# Side-chain changes in a minibinder against a head-tail adaptor protein

The target was a head-tail adaptor protein from the Terrabacteria group, and the sequence used may be a single domain of it. Its site consisted mainly of β-strands, together with a short helical stretch and nearby loops.

Target sequence: MFPSSPNIRLTLLKITLVKDEIGNQGYGFISKKEVIGISKSVTSKEYYESKKNEYKVDMALKVQSFLYDGSKYAIIDDLIYQIERTYLQGQFLELYLMEIKMKVSDIHGYIE

Starting minibinder, 76 residues: SIPEIIKKILELDPGLKVIQVPKDGNITFIAFKDEDGEPKQLFFQVDEDGHVEVVLLGLNVDKDEVIEIIKEVLNQ

All structures and binding effects below came from a computational model, not from experiment. Each mutant was made from, and compared with, the best design up to that point, called the baseline.

## 1. I19V and F29L

Together, I19V and F29L were predicted to strengthen binding. On the binder's second strand, F29 had rested against target I36, G37, I38, Q64 and F92. The smaller leucine kept I36, I38 and Q64 and added a backbone hydrogen bond to Q64. On the first strand, V19 touched target F66 as isoleucine had.

Elsewhere, binder L56 gained a backbone hydrogen bond to target R9, while binder Q20 lost its bond to the target F66 backbone. Removing the ring may have let the binder's main chain settle closer, but neither change was tested alone. Both entered the baseline.

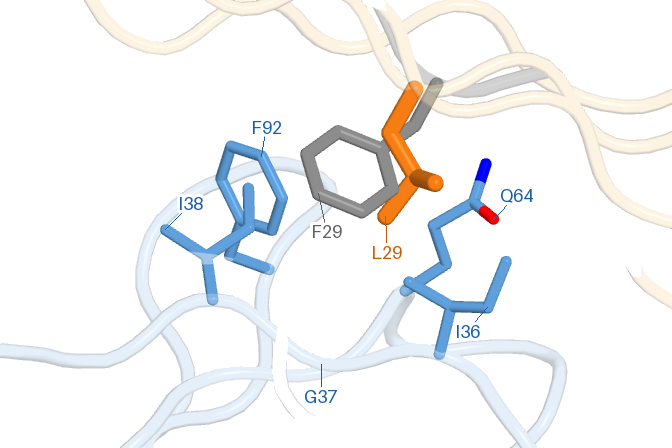
F29L beside target I36, G37, I38, Q64 and F92, with the old side chain gray, the new one orange and target residues blue. Throughout, dashed lines are the polar contacts of just the one model drawn; a bond that most other predictions lack is treated as absent in the text.

## 2. K23I and K33I

Predicted binding was improved by K23I and K33I. Binder K33 had made no lasting contact, whereas I33 lay against target F66, a natural partner for an aliphatic side chain, and binder A31 left that ring. Position 23 only grazed target F92 before and after. On the first strand, Q20 gained hydrogen bonds to the backbone of target S65 and F66, and the V21 backbone bonded to target Q91. Both changes were carried forward.

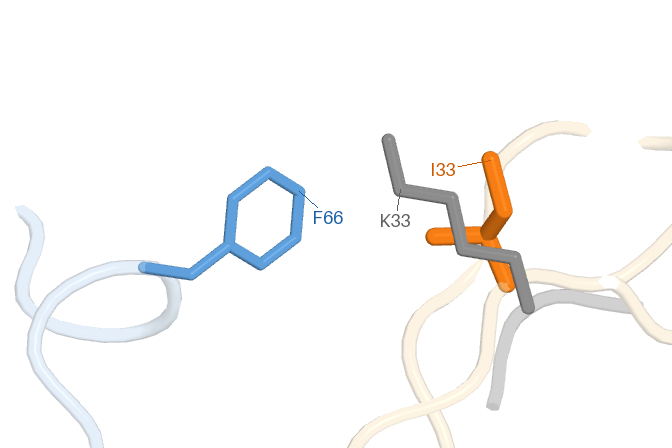
K33I next to target F66.

## 3. D13Q, I23E and L29D

The mutant with D13Q, I23E and L29D was predicted to bind more weakly. D29 hydrogen-bonded to target Q64 but gave up leucine's contacts with target I36 and I38, and binder Q20 lost its bonds to target S65. Position 13 stayed off the interface and position 23 at its fringe. A carboxylate beside a hydrophobic patch is costly to desolvate, making L29D the likeliest cause. The baseline was kept.

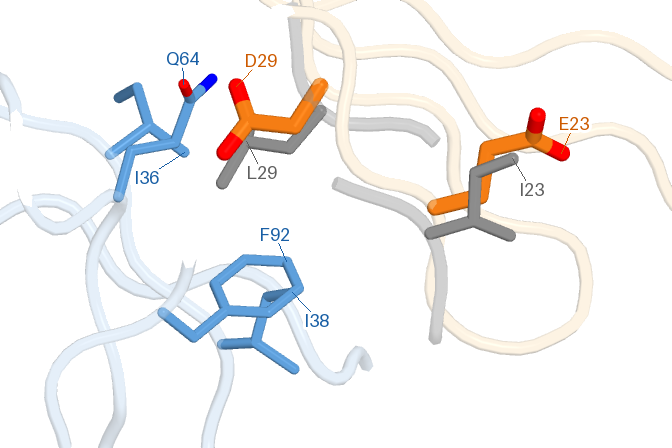
L29D and I23E with target I36, I38, Q64 and F92.

## 4. V21L and D24G

V21L with D24G was strongly disfavored by the calculation. Binder D24 had formed a salt bridge with target K62 and leaned on target F92, and glycine did neither. L21 lacked valine's backbone hydrogen bond to target Q91, and neighboring Q20 lost bonds to target Q64 and S65. Losing a charge pair while adding flexibility plausibly loosened the first strand. Neither change was retained.

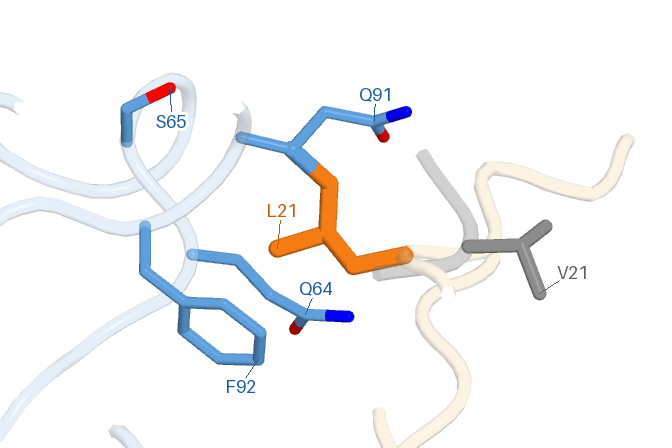
V21L with target Q64, S65, Q91 and F92.

## 5. L29I and I30N

L29I and I30N were predicted to weaken binding greatly. I29 kept the backbone hydrogen bond to target Q64 but exchanged contact with target I38 for F92, and binder V21 lost its bond to target Q91. Position 30 hardly reached Q64 in either form. These modest shifts did not explain so large a penalty, though a polar asparagine may have destabilized the binder's own sheet. The baseline stood.

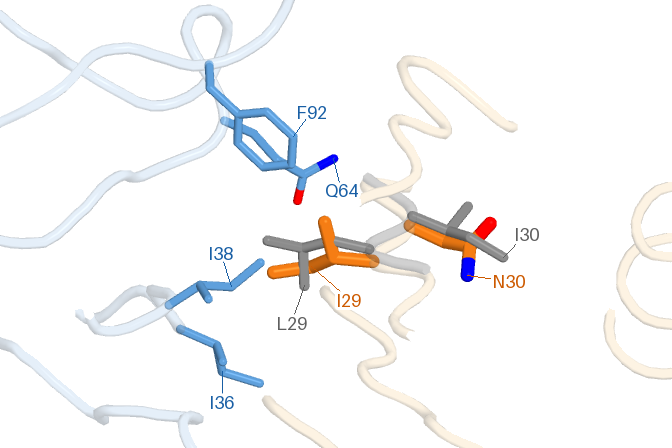
L29I and I30N near target I36, I38, Q64 and F92.

## 6. L29I and Q41Y

With L29I and Q41Y, predicted binding was sharply reduced. The binder could not be placed reliably on the target, so its new contacts were unknown. In the baseline, Q41 on the third strand had hydrogen-bonded to target Q64 and the target I36 backbone, an arrangement that a bulky tyrosine would struggle to copy. L29I may also have contributed, and both changes were dropped.

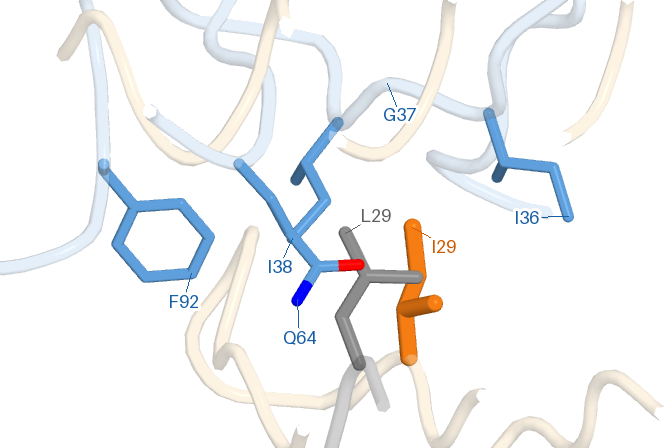
L29I with target I36, G37, I38, Q64 and F92, the mutant superimposed on the baseline's pose.

## 7. I9V, D13Q and P22S

The combination of I9V, D13Q and P22S was favored by the calculation. Of these positions only 22, on the first strand, met the target. Proline had sat against target Q64, Q91 and F92. Serine stayed against Q64 and F92 and hydrogen-bonded to Q64 and Q91, while binder Q20 gained a bond to the target Q91 backbone. Binder I33 lost contact with target F66.

A small hydroxyl side chain suits a spot flanked by glutamine amides, so P22S was the probable source of the gain, though it was not isolated. All three changes joined the baseline.

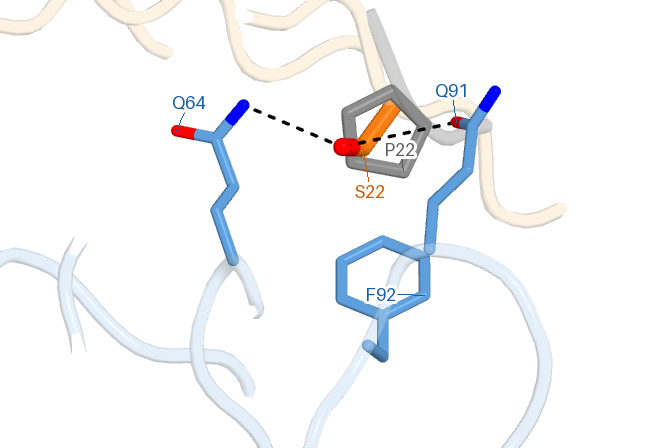
P22S among target Q64, Q91 and F92.

## 8. K8E, L10I and E11K

K8E, L10I and E11K left predicted binding essentially unchanged. All three lay in the binder's first helix and had no persistent target contact before or after, which probably explains why even charge reversals were tolerated. They were not carried forward.

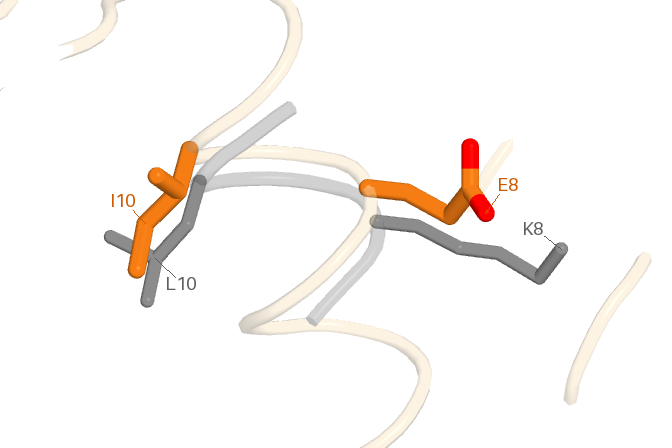
K8E and L10I, with no target residue near enough to show.

## 9. S22Q and I30R

The S22Q and I30R mutant was predicted to bind much more weakly. Q22 still touched target Q64, Q91 and F92, but serine's hydrogen bonds gave way to a bond with the Q91 backbone, and binder D24 lost contact with target F92. R30 remained marginal to the interface. Glutamine may have been too long for the spot, and arginine may have disturbed the binder's fold. The baseline stayed as it was.

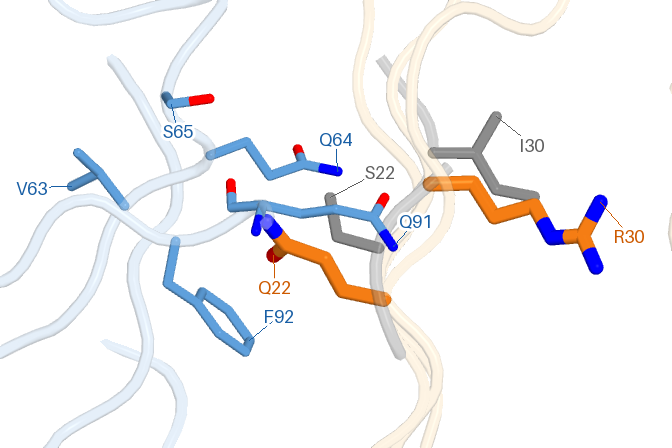
S22Q and I30R with target V63, Q64, S65, Q91 and F92.

## 10. A31H and Q41Y

The calculation heavily disfavored A31H with Q41Y. Y41 lay against target V35, I36 and L67 but lacked glutamine's hydrogen bonds to Q64 and the I36 backbone. H31 reached target F66 as well as L67, while binder Q20 lost its bonds to target S65 and F66. The extra surface contact apparently could not replace those polar interactions. This agreed with mutant 6, although Q41Y had a partner change both times. Neither change was kept.

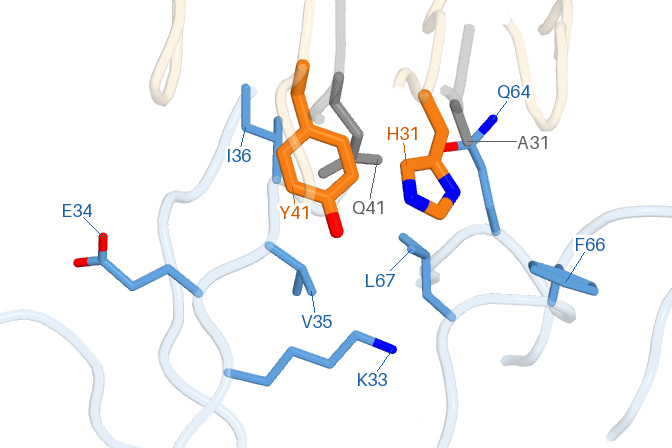
Q41Y and A31H with target residues including V35, I36, Q64, F66 and L67.

## 11. S22L and I23M

S22L plus I23M was predicted to weaken binding substantially. Leucine kept contact with target Q64 and F92, but its side chain could not hydrogen-bond to Q64 or Q91. M23 lost only a glancing contact with F92, so the larger, nonpolar residue at 22 was the more likely cause. The baseline was retained.

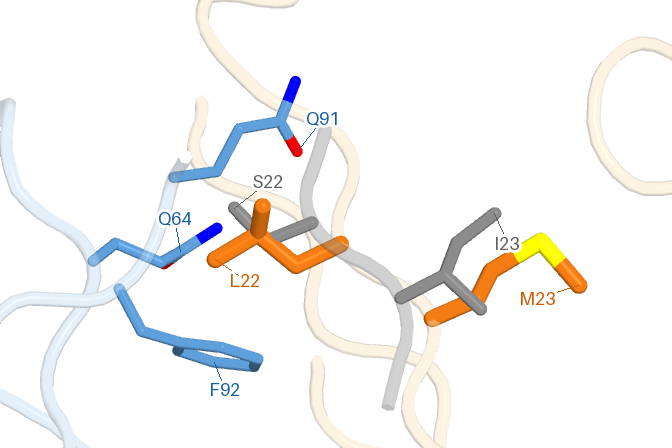
S22L and I23M beside target Q64, Q91 and F92.

## 12. S22V, I30Y and F43H

Predicted binding was reduced with S22V, I30Y and F43H. V22 made the same contacts as the original proline, without serine's hydrogen bonds, and binder Q20 lost its hold on target F66 and the S65 backbone. On the third strand, H43 stayed against target I36 and hydrogen-bonded to target N7, which phenylalanine had simply touched. Y30 only skimmed target Q64. The first-strand losses seemed to outweigh any gains, and the mutant was set aside.

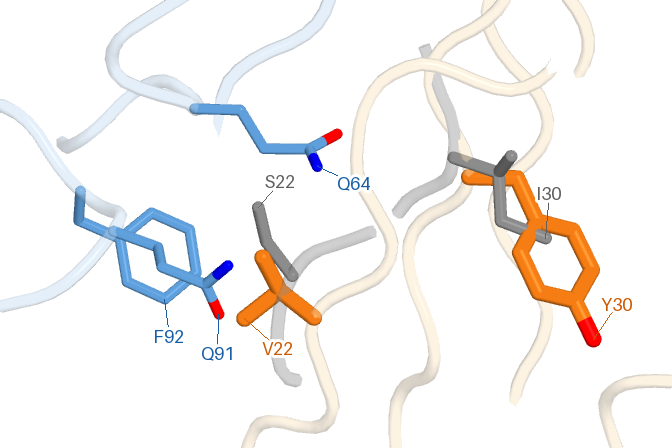
S22V and I30Y with target Q64, Q91 and F92.

## 13. I23V and I30V

I23V and I30V made no appreciable difference to predicted binding. As before, position 23 just brushed target F92 and position 30 target Q64. Valine preserves isoleucine's hydrophobic, β-branched character, which suits a strand and which asparagine, arginine and tyrosine at 30 had not matched. The baseline did not change.

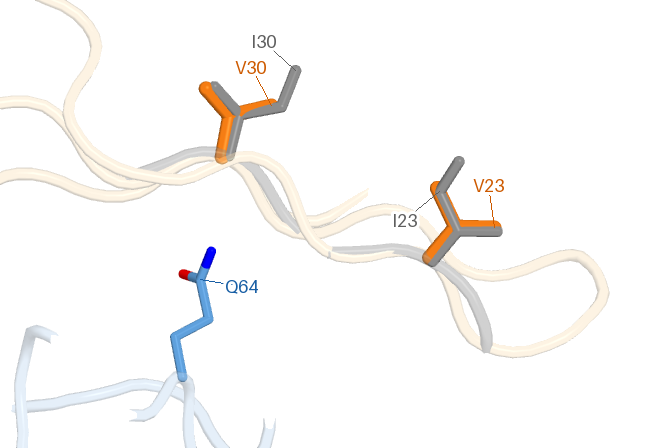
I23V and I30V with target Q64.

## 14. V21I, F43L and L57P

V21I, F43L and L57P were together disfavored by the calculation. I21 and L43 kept their predecessors' contacts. On the fourth strand, L57 had spanned target R9, E34, V35 and I36, but proline reached only R9 and I36. Nearby, hydrogen bonds from binder L56 to target R9 and from binder E53 to target S5 disappeared. Proline fits poorly in most strands and may have distorted this one. None of the changes was adopted.

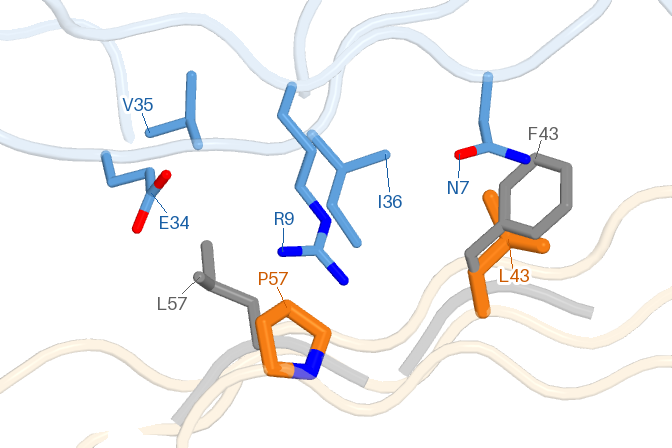
L57P and F43L with target N7, R9, E34, V35 and I36.

## 15. V21P, I30Q and L56I

Carrying V21P, I30Q and L56I, the binder was predicted to bind more weakly. The changed residues kept their contacts, including the backbone hydrogen bond from position 56 to target R9. Binder Q20, however, came away from target Q64 and lost its bond to the target S65 backbone. The adjacent proline may have bent the first strand, though a polar residue at 30 could also have mattered. The baseline remained.

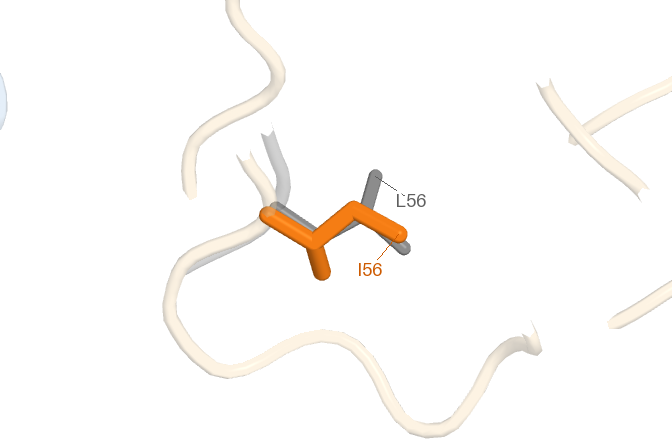
L56I, with no target residue close enough to be drawn.

## 16. Q20L, V21H and L57R

Q20L, V21H and L57R greatly reduced predicted binding. None of the new residues kept a stable target contact. Binder Q20 had hydrogen-bonded to target Q64, S65, F66 and Q91, largely through an amide that leucine lacks. R57 lost leucine's contacts with target R9, E34, V35 and I36, perhaps partly through repulsion by R9. Separate parts of the interface were disrupted at once, so their shares of the penalty were unclear. The changes were discarded.

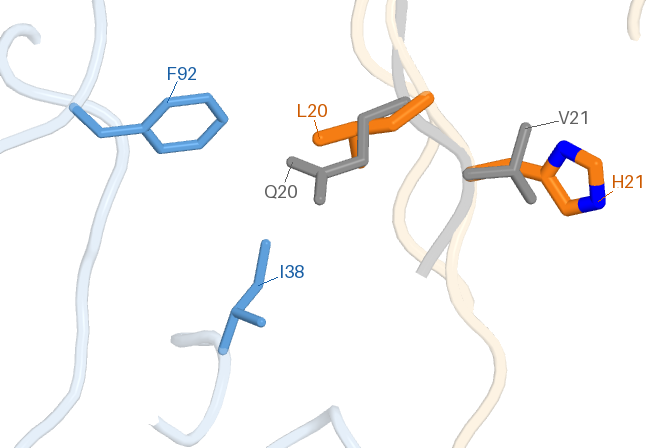
Q20L and V21H with target I38 and F92, the baseline binder superimposed on the mutant's pose.

## The resulting design and what the target wants

The best design overall was mutant 7, which carried I9V, D13Q, I19V, P22S, K23I, F29L and K33I. It was predicted to bind far more tightly than the start, and its interface was modelled with confidence.

Final sequence: SIPEIIKKVLELQPGLKVVQVSIDGNITLIAFIDEDGEPKQLFFQVDEDGHVEVVLLGLNVDKDEVIEIIKEVLNQ

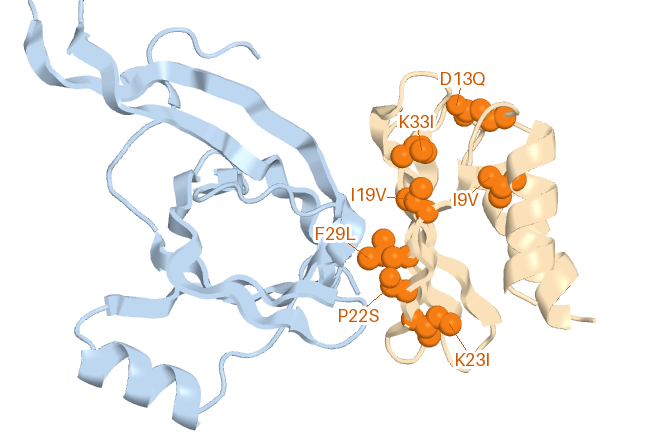
The whole final complex, with the target pale blue, the binder pale orange and side chains that differ from the start as orange spheres.

The predictions favored a binder sheet with well-fitted polar groups around target Q64. That meant glutamine at binder position 20 for target S65, F66 and Q91, serine at 22 for target Q64 and Q91, and glutamine at 41 for target Q64 and the I36 backbone. Aspartate at 24 paired with target K62.

Beside this network, they favored hydrophobic cover. Binder I27, L29, F43, V55 and L57 lay over the region around target I36 and I38, while binder V19 and A31 met target F66 and L67. Backbone hydrogen bonds from binder positions 20, 29 and 56 also tied the strands to the target.

Most changes came in groups, so the cautions are inferences. The predictions argued against aspartate or isoleucine at 29, larger residues in place of S22, tyrosine at 41, polar residues at 30, loss of the Q20 amide or D24 charge, and proline at 21 or 57. They tolerated the changes tried in the first helix, and valine at 23 and 30.